A tryptophan on a loop, with an isoleucine beside it, is the landmark of this site on a YecR family lipoprotein from an uncultured Desulfovibrio species.

The target sequence: MKKTKWLPVIASLVCLAGCAAKPVEKDWIAVGGSRSDATIRLGYTYNPKIEVPQLNHQQALELATQKCRAWGYDHAEEFGSVMENCGQMVYDPWIGPYCAQMNAVAEFQCIGAPATGRPVPVKK

The starting design, a 93-residue minibinder: SEEMRRIVKENEDRNMKELREMYEILKGEVLAVDEDDDEEFERVSSKAFDYVELLKENLDANQATAHKYPELHERAERFIESIKSEMIDLLTN

Here is the predicted structure of the unmutated complex.
């Protein structure tokens, strides 16, 4: 019990480990596209200071494929890499400039002809 | 991208050096304080709390490098953990 006067400071030190950035599940959402270019854009946002984004690649492919099929294509494939741009830049006197909100965008290329099993109007 | 990584590393190097220097000053005050002198103990204890808050701010800021520069993030995190361990030993002995 020798150093009990320092116990509040020691407790404060022990609590430091609980402040690390946490894994956060993110969903890909459609953020744009171009029918003339046969491209779909999906994206998500995160705060790099407090979040480690966890993404599901299959969820992205399924969403992009759904969008491509609405245009009459068969499926989507990734085109290039995920591009990031900062939506909110801040300055920290210790780290320097960093991004508080990162915008991530991936492009998908629509591929192929539609499936031939689509119903056709029978009245005409 | 290589240049931005170097700038982040240089900022980390400077910050870690400053954190070490400030800790050594605080350590000297902790070792010298008369714990039976309530006014002096409260003064040094307040400085110790301020330093812990500074470590927390640096851990929070360090998360900005976790995604893009994981090696620099890990380096800074290990450094802060080292000071945390030293400070716990100081205050318990």
């Amino acid at each position: 019990m020798k150093k009990t006067k320092w116990l509040p400071v020691i407790a404060s030190l022990v609590c430091l480990a609980g402040c690390a950035a946490k894994p956060v599940e993110k969903d890909w959402i459609a953020v744009g596209g171009s029918r003339s270019d046969a491209t779909i854009r999906l994206g998500y946002t995160y705060n790099p200071k407090i979040e480690v984004p966890q993404l599901n690649h299959q969820q992205a492919l399924e969403l992009a494929t759904q969008k491509c099929r609405a245009w009459g294509y068969d499926h989507a494939e990734e085109f290039g890499s995920v591009m990031e741009n900062c939506g909110q830049m801040v300055y920290d006197p210790w780290i320097g400039p960093y991004c508080a909100q990162m915008n991530a965008v991936a492009e998908f290329q629509c591929i192929g002809a539609p499936a031939t099993g689509r119903p056709v109007p029978v009245k005409k | 991208s290589e240049e931005m990584r170097r700038i982040v590393k240089e900022n980390e190097d400077r910050n870690m050096k400053e954190l070490r220097e400030m800790y050594e000053i605080l350590k000297g005050e902790v070792l010298a304080v008369d714990e039976d002198d309530d006014e002096e103990f409260e003064r040094v204890s307040s400085k110790a709390f301020d330093y812990v808050e500074l470590l927390k701010e640096n851990l929070d800021a360090n998360q900005a490098t976790a995604h893009k520069y994981p090696e620099l993030h890990e380096r800074a995190e290990r450094f802060i953990e080292s000071i945390k361990s030293e400070m716990i030993d100081l205050l318990t002995n």

Every structure and every verdict on binding here comes from computed prediction, not measurement.

That tryptophan is the target's W94, and its neighbour is I95. The binder's first and second helices meet this loop, while its second and third lie along a target helix bearing W6, V9 and L13. Each candidate makes substitutions in the current lead, initially the starting design.

## Candidate 1: E18K

Binder E18, in helix 1, rests against target W94. What does reversing its charge with E18K do?

Result: The ranking hardly moves, and the starting design stays. The lysine cannot be placed reliably, so whether it keeps the tryptophan contact is unknown.

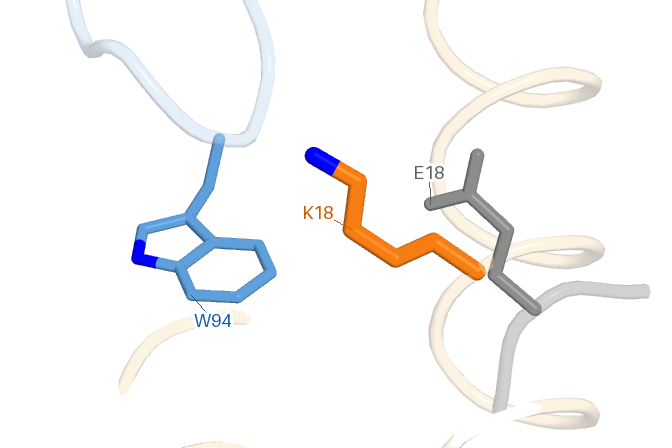
E18K beside target W94, with the old side chain gray, the new one orange and the target blue. The close-ups each come from a single predicted structure, whose polar contacts are dashed; the text counts only contacts that most of the models share.

## Candidate 2: Q63Y

How does an aromatic ring fare in helix 2, with Q63Y?

Result: It ranks lower and is dropped. The glutamine touches target A20, A21 and K49 and hydrogen-bonds to the A21 backbone. A bulky, less flexible tyrosine may be unable to reproduce that bond, though its own position is uncertain.

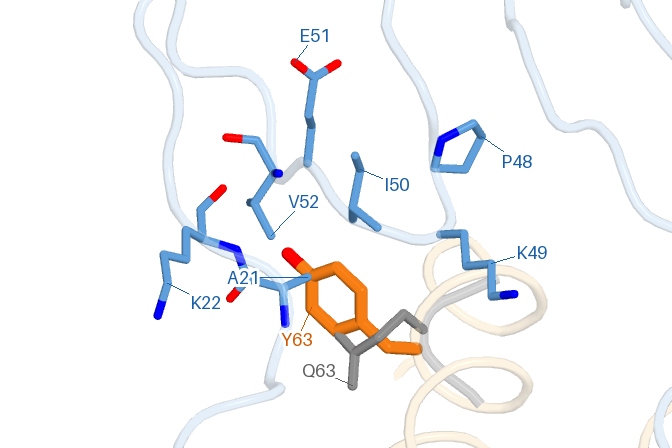
Q63Y laid onto the earlier pose, near target A21, K22 and P48 through V52.

## Candidate 3: K84I

Binder K84, in helix 3, lies against target L13. Does the hydrophobic substitution K84I matter?

Result: Predicted binding is about the same, so the lysine stays. Isoleucine reaches target L16 as well as L13, while binder F49 loses touch with target S12. The gain and loss may offset each other.

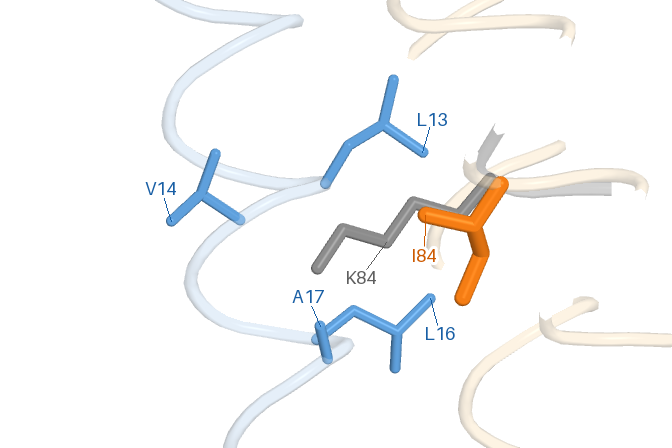
K84I with target L13, V14, L16 and A17.

## Candidate 4: V52I, A61G, N62I

What happens when helix 2 takes V52I, A61G and N62I together?

Result: The candidate ranks level with the current lead and is set aside. Originally, binder V52 meets target S12 and L13, binder A61 meets target I95, and N62 has no steady partner. None of the replacements is modelled with confidence, so contacts cannot explain the tie.

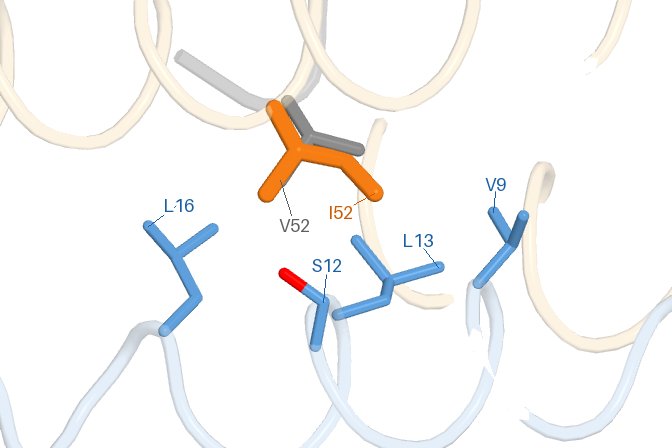
V52I near target V9, S12, L13 and L16.

## Candidate 5: F49L, Q63S, I88L

And if F49L and Q63S shrink side chains in helix 2 while I88L reshapes one in helix 3?

Result: There is no clear change in rank, and none is kept. Before substitution, F49 covers target P8, V9 and S12, Q63 bonds to the backbone of target A21, and I88 touches target L13. Where the new side chains settle is unclear.

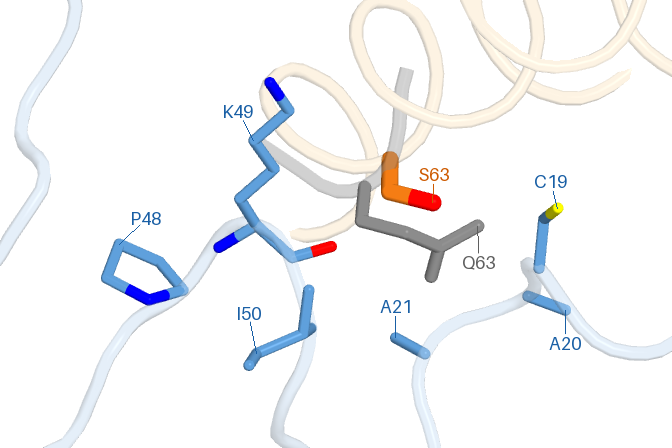
Q63S among target C19 through A21 and P48 through I50.

## Candidate 6: L54F

Binder L54, in helix 2, touches target W94. What comes of offering that ring an aromatic partner through L54F?

Result: Predicted binding is essentially unchanged, and leucine remains. Aromatic rings can pair well, but the model gives this phenylalanine no dependable position.

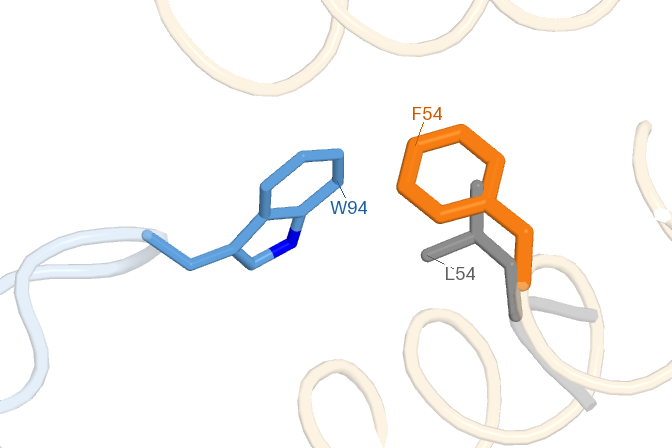
L54F beside target W94.

## Candidate 7: E12V

Binder E12, in helix 1, makes no consistent contact with the target. Can E12V make a difference?

Result: E12V is predicted to improve binding, and this candidate becomes the current lead. The valine settles against target I95, whose hydrocarbon side chain probably suits it better than a charged glutamate. Elsewhere, binder M4 and V8 now reach target P97, and binder N58 reaches target W94, suggesting a closer fit around the whole loop.

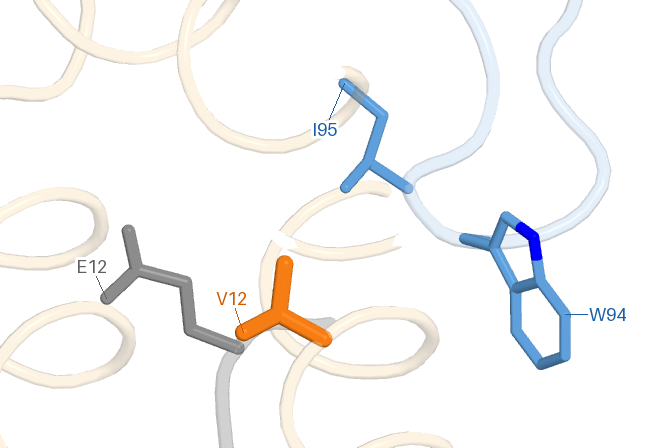
E12V with target W94 and I95.

## Candidate 8: V8L, N11Q, K56R

V8L and N11Q in helix 1 and K56R in helix 2 each enlarge a side chain while keeping its character. How does the set rank?

Result: Lower than the current lead, which stands. In that lead, V8 touches target P97, N11 target I95, and K56 target L16. Added bulk may disturb the fit, but the new positions are unresolved and no single substitution can be blamed.

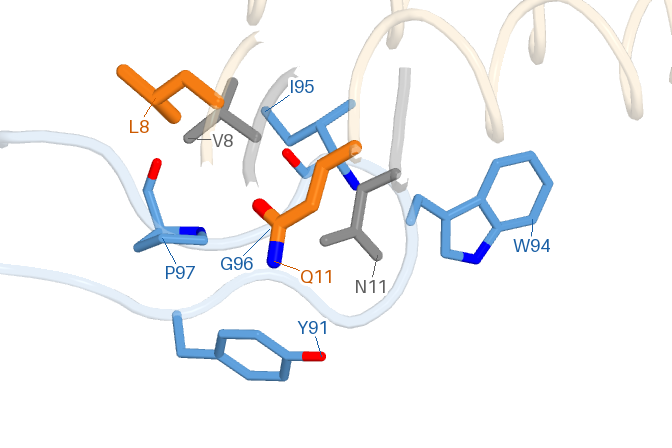
N11Q and V8L near target Y91 and W94 through P97.

## Candidate 9: N58F

Binder N58, in helix 2, sits against target W94. What does N58F bring?

Result: It ranks far higher and joins E12V in the current lead. Phenylalanine keeps the contact with W94, and binder L19 and E57 now meet that tryptophan too, although binder N93 loses a backbone hydrogen bond to target K3. A broad nonpolar ring plausibly covers the indole better than a small amide does. Placement seems to matter, since L54F beside the same tryptophan makes no clear difference.

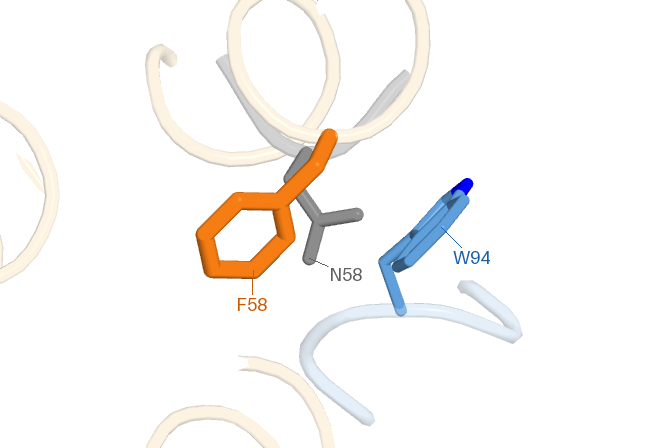
N58F beside target W94.

## Candidate 10: V12F

Would a phenylalanine suit helix 1 at position 12, as V12F?

Result: V12F is predicted to impair binding severely, so valine stays. The ring finds no steady partner where valine meets target I95. Binder I7 and V8 also lose target P97, and binder L59 loses target A17, though binder E35 gains contact with target W6. Since valine outranks both glutamate and phenylalanine, this position appears to need something both nonpolar and compact.

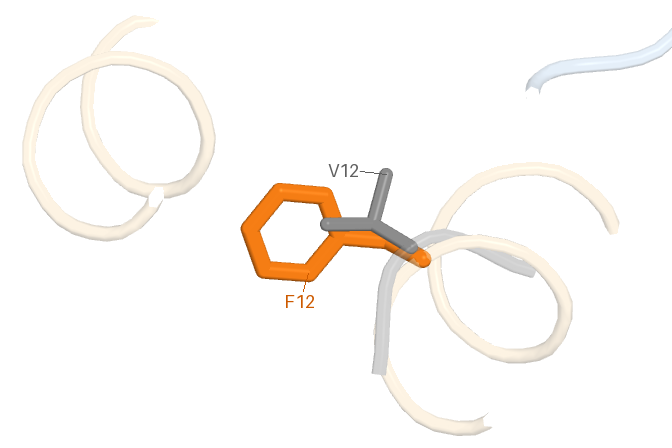
V12F with the old binder laid onto the new pose and no target residue close enough to draw.

## Candidate 11: N93M

What about N93M, at the binder's C-terminus?

Result: The rank holds steady, and the substitution is not adopted. Asparagine only grazes target M1 and K2, and methionine only grazes target K3, so neither seems to contribute much.

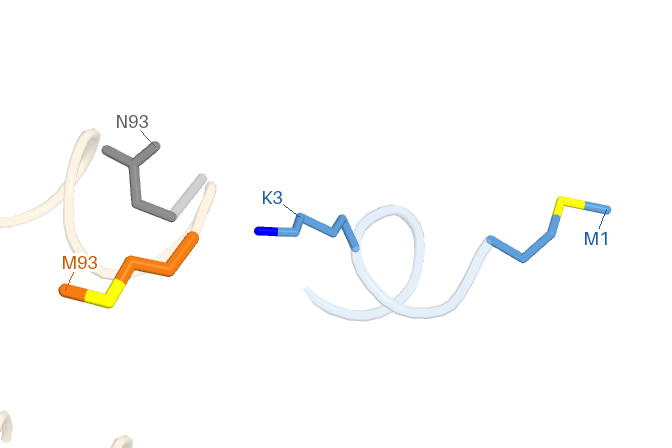
N93M near target M1 and K3.

## Candidate 12: F41I

Binder F41, in helix 2, lies against target K5 and W6. What follows when F41I removes its ring?

Result: The two designs rank about equally, and phenylalanine is retained. Isoleucine keeps K5 but loses W6, and binder E35 loses its hydrogen bond to that tryptophan. The contacts do not explain why these losses cost so little.

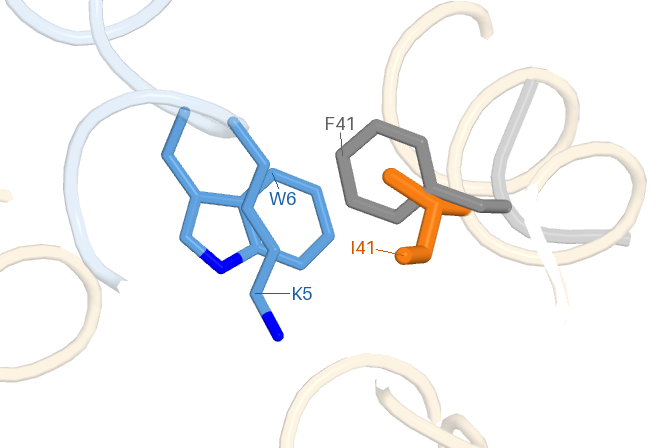
F41I with target K5 and W6.

## Candidate 13: N11D

N11D trades an amide in helix 1 for an acid of nearly the same shape. Does the prediction notice?

Result: The candidate ranks far lower and is discarded. Asparagine lies against target I95, while the aspartate has no reliable placement. A likely reason is that a negative charge, on a side chain unable to donate a hydrogen bond, sits poorly against this largely nonpolar loop and its backbone carbonyls.

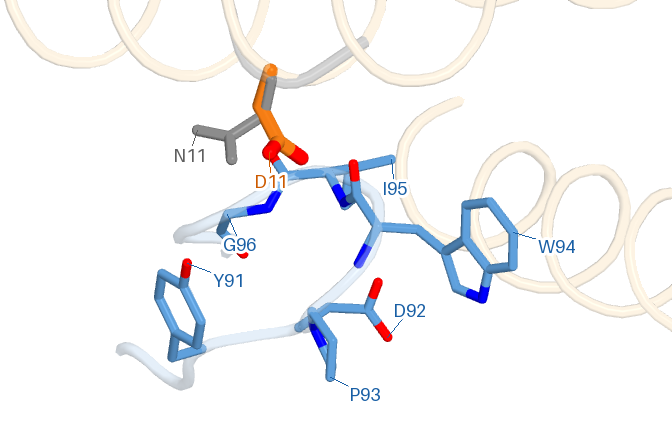
N11D laid onto the earlier pose, near target Y91 through G96.

## Candidate 14: N62I, H67K, K68F

Suppose N62I in helix 2 comes with H67K and K68F in the following loop. Which way does the ranking go?

Result: This candidate ranks higher, and all three substitutions enter the current lead. Where K68 has no steady contact, phenylalanine lies against target P48 and M102, a nonpolar pair suited to a ring. At position 67, histidine hydrogen-bonds to target Y46 and E84 and touches P48, whereas lysine simply rests on Y46. Position 62 only brushes target I95 either way, and binder N11 gains a hydrogen bond to the I95 backbone.

The new nonpolar patch is a plausible source of the gain, but no candidate tests it separately.

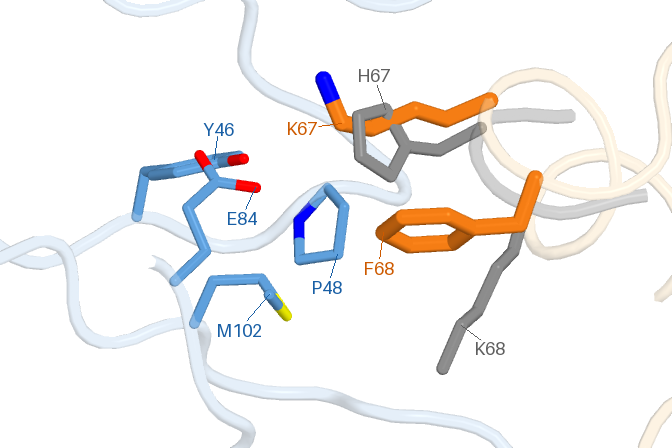
H67K and K68F with target Y46, P48, E84 and M102.

## Candidate 15: Q63E, A64E, L91I

Q63E and A64E put acids in helix 2 near target K49, and L91I alters helix 3. What is the net effect?

Result: The set is predicted to impair binding greatly and is rejected. Position 63 still touches K49. Glutamate at 64 keeps the alanine's contacts with target K49 and Y98, adding a salt bridge to K49 and contact with I95. Position 91 retains target W6, V9 and I10.

Elsewhere, binder S45 gains target W6, and binder E53 and K56 bond to target S12, but binder F49, F68 and K84 lose target V9, P48 and V14, respectively. Crowding charge against nonpolar residues may cost more than the salt bridge returns, though the substitutions cannot be judged individually.

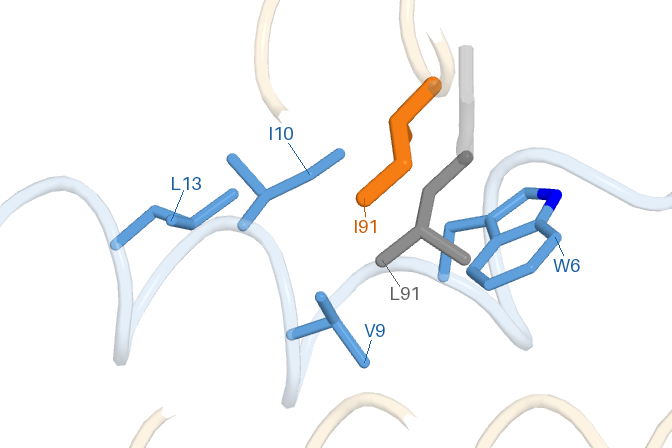
L91I among target W6, V9, I10 and L13.

## Candidate 16: N93R

Does a positive side chain at the binder's end, N93R, shift anything?

Result: Not appreciably in rank, so the current lead stands. Asparagine has no stable contact here, and arginine comes near the like charge of target K2. A mobile chain end may blunt any repulsion.

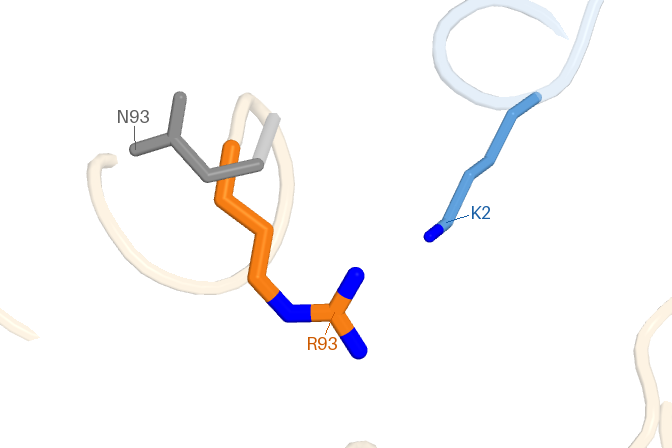
N93R near target K2.

## Candidate 17: S45Q

Binder S45, in helix 2, just skims target W6 and V9. What does the longer reach of S45Q do?

Result: It ranks alongside the current lead and is not carried forward. Glutamine makes fuller contact with W6, but a flexible polar side chain may gain little from lying on that ring.

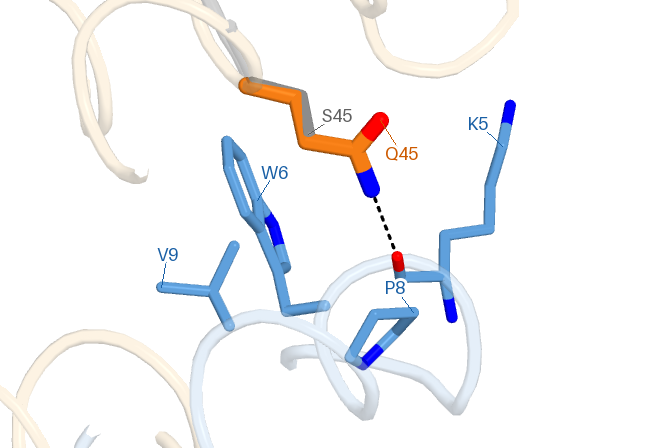
S45Q with target K5, W6, P8 and V9.

## Candidate 18: V8I

How much does one extra carbon in helix 1 count, with V8I?

Result: Predicted binding stays much the same, and valine is kept. Both side chains make only glancing contact with target I95 and P97, which suggests a position at the rim of the interface.

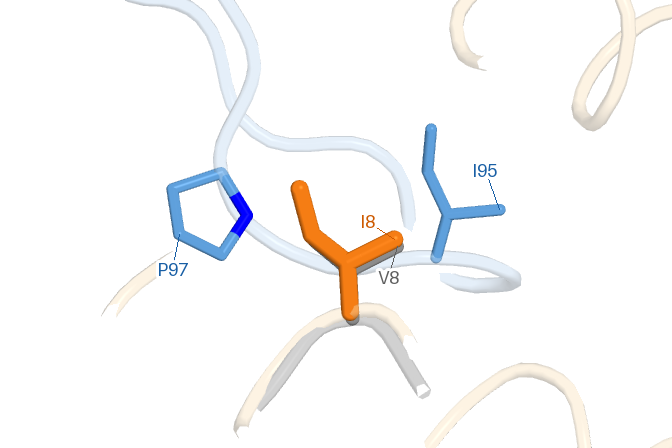
V8I near target I95 and P97.

## Candidate 19: F49L, L54I, A64W

What happens when helix 2 takes F49L, L54I and A64W at once?

Result: The candidate ranks far lower, leaving the current lead in place. Leucine at 49 keeps target V9 but gives up P8 and S12, while position 54 still meets target W94. Tryptophan at 64 adds target P48 and I95 to the alanine's K49 and Y98. Meanwhile, binder N11 loses its bond to the target I95 backbone, and binder L59 loses target A17 and G18. The large ring may wedge the surfaces apart, although the other substitutions could share responsibility.

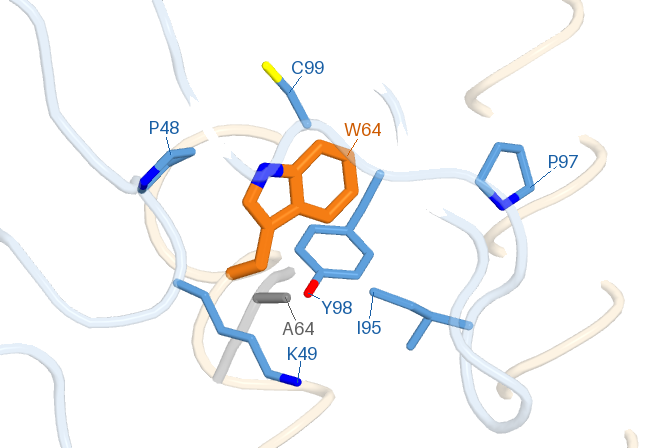
A64W among target P48, K49, I95, P97 and Y98.

## What the target asks of a binder

The best design overall is candidate 14, which carries E12V, N58F, N62I, H67K and K68F. It ranks far higher than the start, and its interface is predicted with confidence.

Its sequence: SEEMRRIVKENVDRNMKELREMYEILKGEVLAVDEDDDEEFERVSSKAFDYVELLKEFLDAIQATAKFYPELHERAERFIESIKSEMIDLLTN

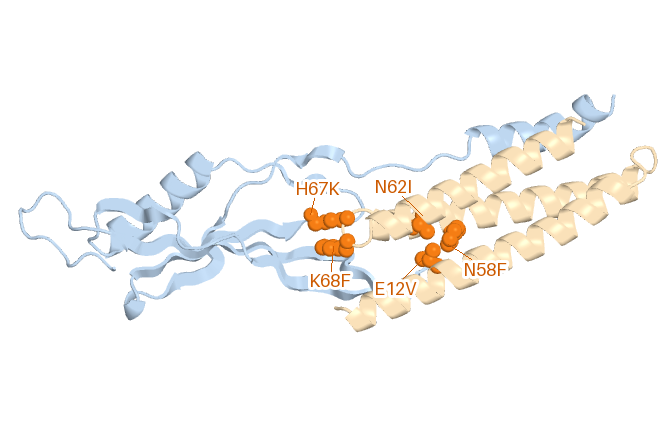
The whole final complex, with the target pale blue, the binder pale orange and side chains that differ from the start as orange spheres.

The predictions favor a close, mostly nonpolar fit around target W94 and I95. On the binder, that means an aromatic ring at 58, a compact hydrophobic residue at 12, and neutral asparagines at 11 and 15 to hydrogen-bond with the loop's backbone. They also favor binder I62, K67 and F68 as a group, with the ring against target P48 and M102.

Along the target's stretch from W6 to L16, binder F49, V52, L55, L59, M87, I88 and L91 supply a hydrophobic face. Binder D38 and D60 add salt bridges to target K5 and K49, respectively. The single substitutions tried at binder positions 8, 18, 41, 45, 54, 84 and 93 make little difference.

The predictions argue against phenylalanine at binder position 12, aspartate at 11 and tyrosine at 63. More tentatively, they favor keeping position 64 small, since both combinations that enlarge it rank far lower despite its added contacts.